Q: The target is a lipocalin-like domain-containing protein from Maribacter: MRYLFPFLFVMLLGCTDDDLNGDVIIHDIIGKWQLEATKISPGGIVDWTFVDDGVVYEFSKDGTLQLSKWEGCKAPVNGTFAIGEERLYLRFLCNSELYEPVYLISFEESKLILGFLGCIEECSYRFKKID

The starting design is an 82-residue minibinder: SRLAEFAKALLKFLEEKAGKDSEKYKNLRESLFEYGKNPESQNVSKQKKLLKELEDIYEKYKDEEDPNKMFDEAEKVVKRAL

Predicted structure:
Amino acid sequence: MRYLFPFLFVMLLGCTDDDLNGDVIIHDIIGKWQLEATKISPGGIVDWTFVDDGVVYEFSKDGTLQLSKWEGCKAPVNGTFAIGEERLYLRFLCNSELYEPVYLISFEESKLILGFLGCIEECSYRFKKID
Amino acid sequence: SRLAEFAKALLKFLEEKAGKDSEKYKNLRESLFEYGKNPESQNVSKQKKLLKELEDIYEKYKDEEDPNKMFDEAEKVVKRAL
Repeated sequence: MRYLFPFLFVMLLGCTDDDLNGDVIIHDIIGKWQLEATKISPGGIVDWTFVDDGVVYEFSKDGTLQLSKWEGCKAPVNGTFAIGEERLYLRFLCNSELYEPVYLISFEESKLILGFLGCIEECSYRFKKID
Repeated sequence: SRLAEFAKALLKFLEEKAGKDSEKYKNLRESLFEYGKNPESQNVSKQKKLLKELEDIYEKYKDEEDPNKMFDEAEKVVKRAL
């Protein structure tokens, strides 16, 4: 039963309660963000590589997520998100299969920075706000 | 993720047995990086399958002095997971 909506509901309501930072981060990410650059390194120093026509993530106040595209999926892709302890949890279906990436989340000069926790080295993604 | 944490631990175990300069170590490490870079690595069912396969390989070969079977089988399942 780990994949029932009660899990997501618990994540949104299970604030341990002086987690005001989680609430602030949720407010800060609301809106549309377009991928503009990636930093993908097997262990060496690399610079940001710019991305043309990057995916758009839309985060809504009700905890819903829309991706403008995802490889192999019918666009747009709809799902949910949650934030806890500087991590962004995404949850969406593509061809009836569950995807649940987890990122370290931060902001740098009004850019949203996601670091994919499934990568054994660095897989970082920089997004610009496009409203 | 549990898969990424186990994969890092497996790499550390194998590094201690074969060294950082081992070609099999470098190949397995590269294969795990390529897996994480691929969008399909975010598929929960595939994550669970690969984690189970790697756990089974570790348990099967952890007591062998020669790590080559563990390297070869681990690289095979990681590459197949894409």

How does it sit on the target?

A: All structures and binding outcomes here are computed predictions, not laboratory measurements. On binder helix 1, A4 and K8 rest against target loop residues G118 and I120. On helix 2, F33 nestles among target I40 to P42 and C119 to E121, R29 forms a salt bridge with target E121, and K37 leans on target I40. The binder's next loop runs past target W70, Y99 and E97, and V44 on helix 3 pairs its backbone with that of target strand residue L98.

Q: Which way does the binder change K37I shift affinity?

A: Upward, by prediction. Lysine lies against target I40, whereas isoleucine only grazes target I40 and C123, so its contacts don't readily explain the gain. K37I is carried forward.

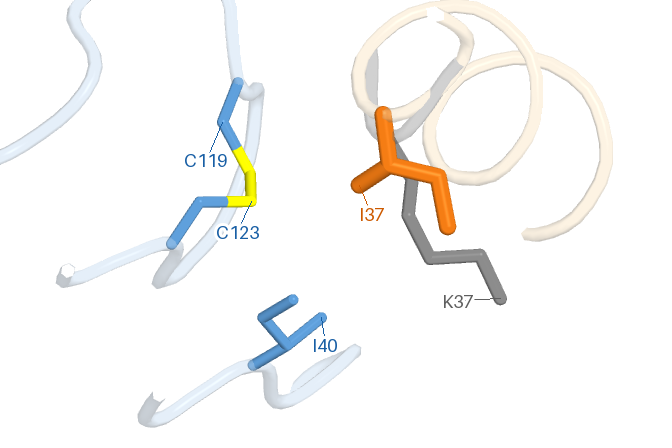
K37I beside target I40, C119 and C123, with the old side chain gray, the new one orange and target residues blue. Here and below, any dashes link polar atoms that lie close in one sampled model; only those that persist from model to model count as bonds in the text.

Q: Does the mutant with K8W, P39M and V44N strengthen or weaken binding?

A: It is predicted to weaken it greatly. The original residues touch the target at I120, at W70 and E71, and at L98 and E100, respectively. The mutant cannot be placed reliably on the target, so its contacts are unknown, and no single change can be blamed.

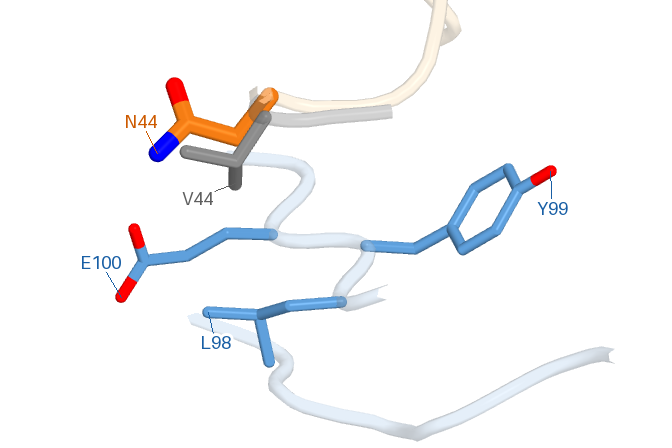
V44N, with the mutant laid onto the earlier design's pose, near target L98, Y99 and E100.

Q: Do L11P, G36S and E40D together hurt or help?

A: They hurt predicted binding badly. Binder position 11 loses its light touch on target I120, S36 brushes more of the target loop than glycine does, and D40 keeps the hydrogen bond to target Y99 but no longer lies against it. Proline may disrupt helix 1, though this mutant doesn't separate the effects.

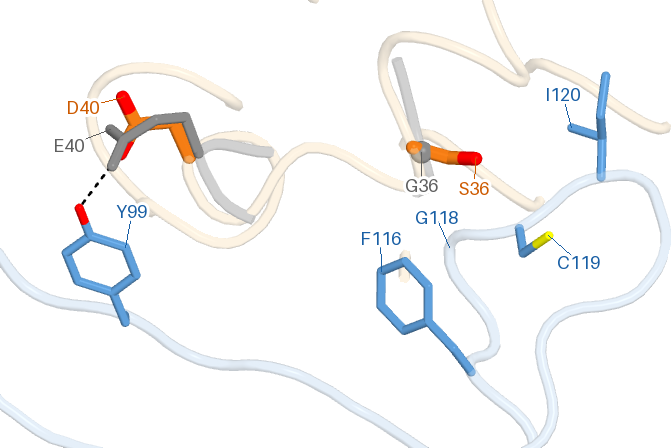
G36S and E40D, with the old binder laid onto the new pose, near target Y99, F116 and G118 to I120.

Q: Would N43V bind less well than the best design so far?

A: Yes, it is expected to. Valine in this binder loop still touches target E97 and Y99, but its side chain cannot hydrogen-bond to E97 as asparagine's does, which may be the cost. Binder E40 also loses its hold on target Y99.

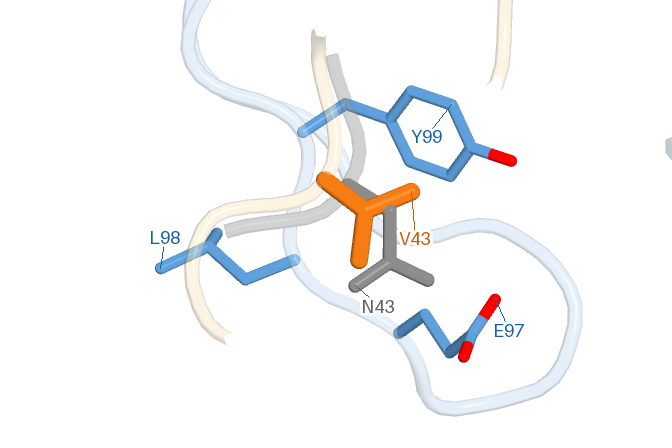
N43V beside target E97, L98 and Y99.

Q: Should I prioritize P39L when choosing binders to make?

A: No, predicted binding falls. Leucine meets target W70 and E71 just as proline does. Proline's ring restricts the backbone, so the loss may lie in the shape of the binder's loop.

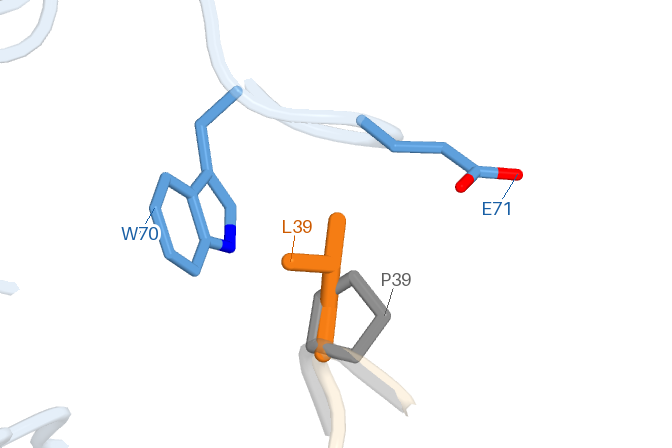
P39L beside target W70 and E71.

Q: Where does affinity go with E40I, N43S and V77A?

A: Predicted affinity drops. Isoleucine at binder position 40 gives up the hydrogen bond to target Y99 and scarcely reaches it. S43 preserves the bond to target E97, and position 77, on helix 4, has no lasting target contact either way. The cost could lie at the interface or within the binder's fold.

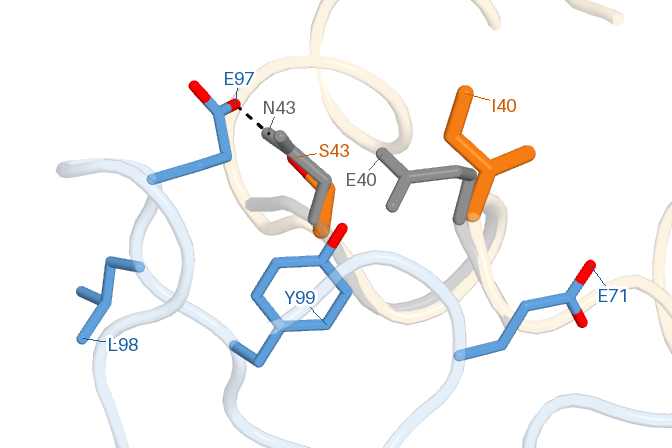
N43S and E40I near target E71, E97, L98 and Y99.

Q: Is R29H predicted to strengthen or weaken binding?

A: It is predicted to strengthen it. On helix 2, histidine stays against target E121 and replaces arginine's salt bridge with a hydrogen bond. A less flexible side chain may be easier to hold in place there. R29H joins K37I in the best design so far.

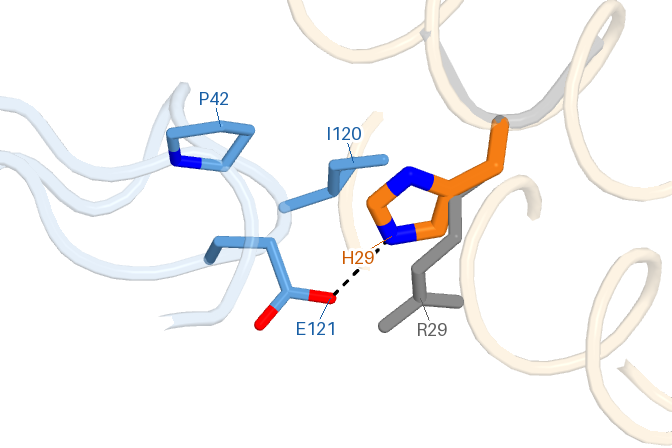
R29H beside target P42, I120 and E121.

Q: Does N43S alone hurt or help?

A: Neither, as modelled. Serine's hydroxyl keeps the hydrogen bond to target E97, and the residue still touches target Y99. Binder E40 shifts from target Y99 to E71 at no net cost, suggesting that its bond to Y99 is dispensable. The best design so far stays as it is.

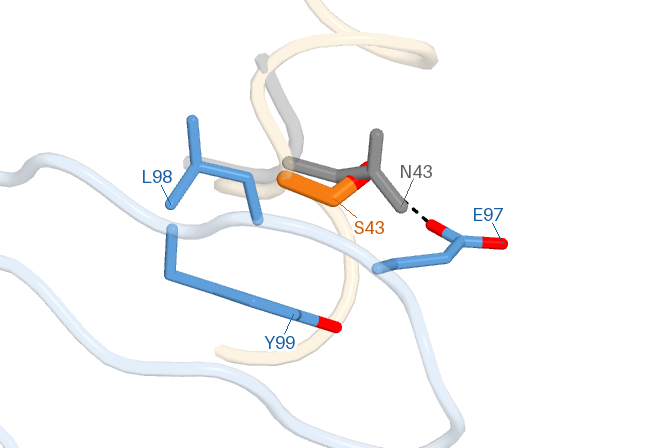
N43S beside target E97, L98 and Y99.

Q: Would V44G bind less well than the best design so far?

A: Yes, far less well, by prediction. Glycine retains the backbone hydrogen bond to target L98 but has no side chain to replace valine's fit against target L98, Y99 and E100. That packing probably matters, and glycine may also loosen helix 3.

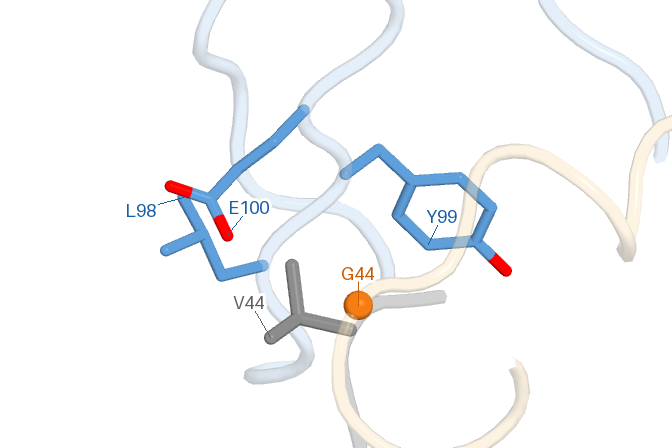
V44G beside target L98, Y99 and E100.

Q: Does N27E deserve priority?

A: Not particularly, as predicted binding is about the same. Neither residue at this helix 2 position keeps in contact with the target, which probably explains why the added charge matters little. The change is not kept.

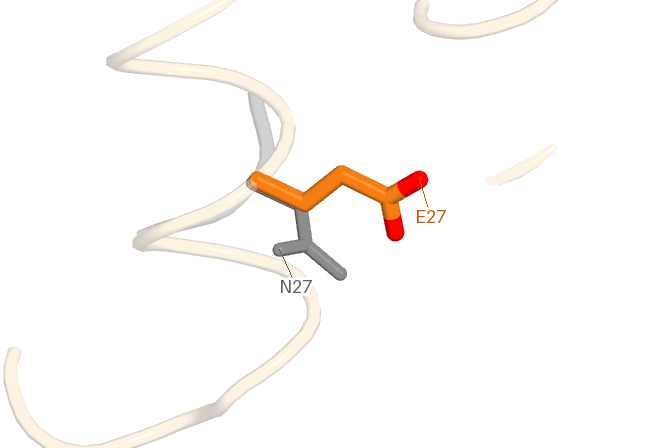
N27E, with no target residue close enough to be drawn.

Q: In which direction does F33L move affinity?

A: Sharply downward, in the prediction. The phenylalanine ring on helix 2 spans two stretches of the target. Leucine still reaches target P42, I120 and E121 but loses I40, S41, C119 and C123. Though hydrophobic, it seems too small to fill the site.

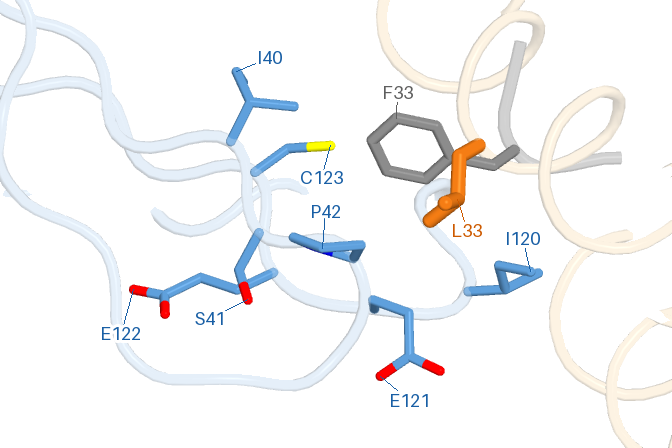
F33L among target I40 to P42 and I120 to C123.

Q: Does H29N strengthen or weaken binding?

A: It is expected to weaken it severely. Histidine's hydrogen bond and close fit to target E121 give way to glancing contact with target P42, I120 and E121. Asparagine can donate hydrogen bonds but apparently lacks the reach of histidine or arginine. Binder S1 also loses its backbone bond to target L117.

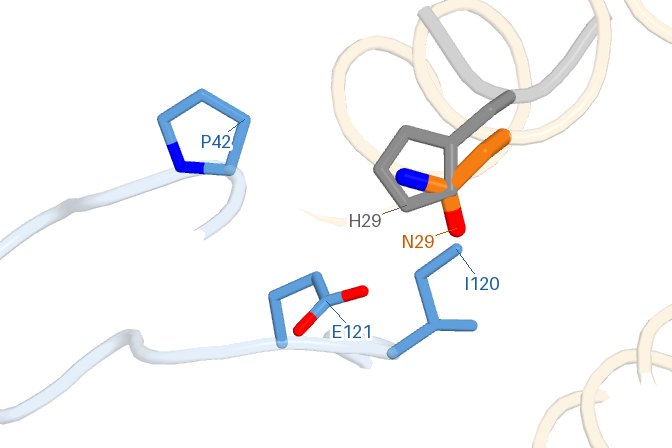
H29N beside target P42, I120 and E121.

Q: Does P39E hurt or help?

A: It hurts computed binding. Glutamate still touches target W70 and E71 and adds a hydrogen bond to the E71 backbone, but it brings two negative charges together. Repulsion, a looser binder loop or both may outweigh the new bond.

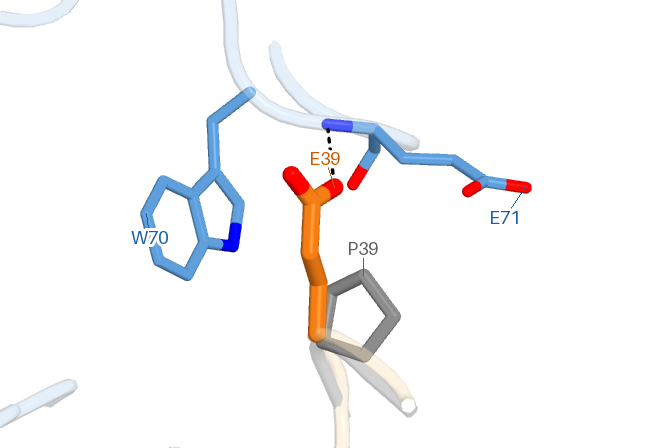
P39E beside target W70 and E71.

Q: Would P39A bind less well than the best design so far?

A: Yes, that is the prediction. Alanine keeps contact with target W70 and loses E71. Since large, charged and small replacements all fall short, proline's constraint on the backbone is a plausible common explanation.

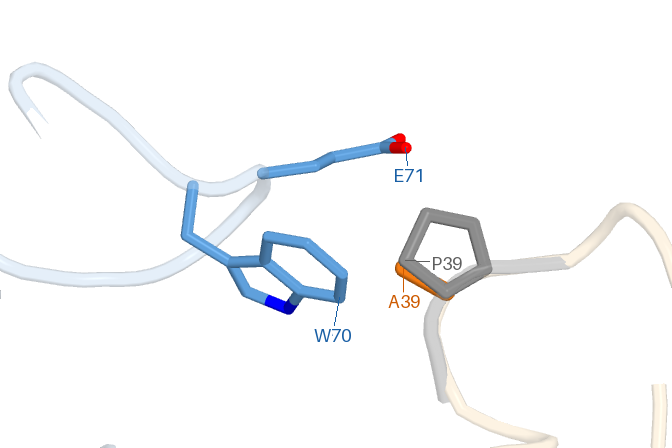
P39A beside target W70 and E71.

Q: Should I prioritize S1N?

A: There is no particular reason to, since expected binding hardly moves. The binder's first residue trades a backbone hydrogen bond with target L117 for packing against target L117 and G118, seemingly an even exchange. Serine stays.

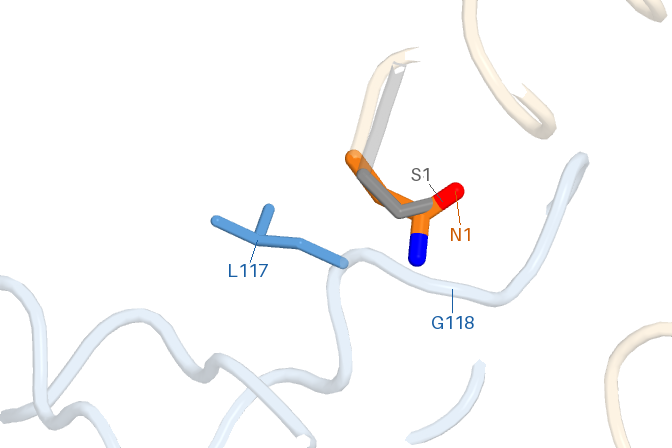
S1N beside target L117 and G118.

Q: Which way do I37K, N38S and N43S together shift affinity?

A: Predicted affinity rises. The restored K37 rests on target I40, and its backbone hydrogen-bonds to target Y125. S38 lightly touches target F116, where asparagine has no lasting contact, and S43 keeps the bond to target E97. The binder loop also resettles, with P39 moving from target E71 to F116, and E40 from target Y99 to W70 and E71.

Earlier, isoleucine is favored over lysine at 37 and N43S alone is neutral, so the gain may come from N38S or from the combination, but no mutant isolates it. All three changes are carried forward.

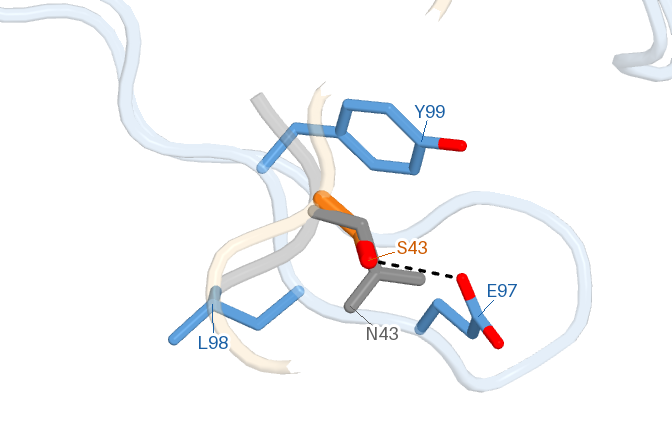
N43S beside target E97, L98 and Y99.

Q: Do S1V, A4V and V44S strengthen or weaken binding?

A: They are predicted to weaken it greatly. V1 loses the backbone bond to target L117, while V4 touches target I120 as well as G118. S44 keeps its hold on target L98 and hydrogen-bonds to E100, but loses valine's packing against Y99 and E100. Binder K37 also loses its bond to target Y125. The lost packing recalls V44G, though any of the three changes could contribute.

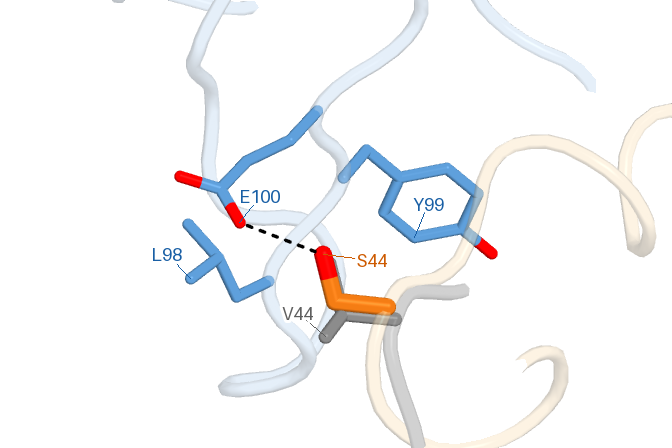
V44S beside target L98, Y99 and E100.

Q: Does E40D on its own hurt or help?

A: It hurts predicted binding badly. Glutamate in the binder loop lies against target W70 and E71, whereas aspartate holds no stable contact. The charge is the same and the side chain is one carbon shorter, which points to reach. Binder K37 and P39 also lose target Y125 and F116, respectively, and new contacts at P39 and Q42 apparently don't compensate.

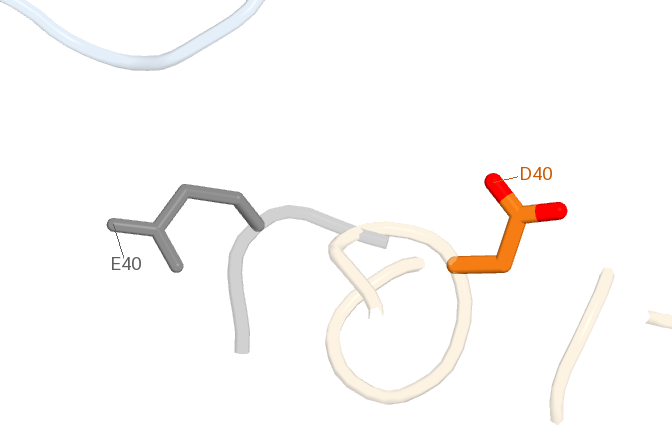
E40D, with the old binder laid onto the new pose and no target residue close enough to be drawn.

Q: Which design is best overall?

A: The one carrying R29H, N38S and N43S, with lysine back at 37. It is predicted to bind far better than the starting design, and its interface is modelled with confidence. Its sequence is: SRLAEFAKALLKFLEEKAGKDSEKYKNLHESLFEYGKSPESQSVSKQKKLLKELEDIYEKYKDEEDPNKMFDEAEKVVKRAL

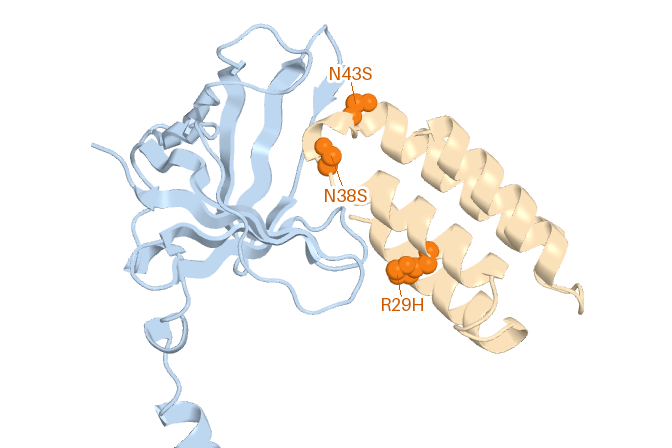
The whole final complex, with the target pale blue, the binder pale orange and side chains that differ from the start as orange spheres.

Q: What does this target want from a binder?

A: The predictions favor two hydrophobic anchors: a broad aromatic ring at binder position 33, between target I40 to P42 and C119 to C123, and valine at 44, covering target L98 to E100 alongside a backbone hydrogen bond. They favor histidine at 29 to bond with target E121, and a small hydrogen-bonding residue at 43, serine or asparagine, for target E97. In the binder loop near target W70, they prefer proline at 39 and the full length of glutamate at 40. The preference at 37 appears to depend on its neighbors, with lysine doing well alongside S38 and S43.

The predictions argue against shrinking the side chains at 33, 40 or 44, placing asparagine at 29, replacing the proline at 39, or putting nonpolar valine at 43.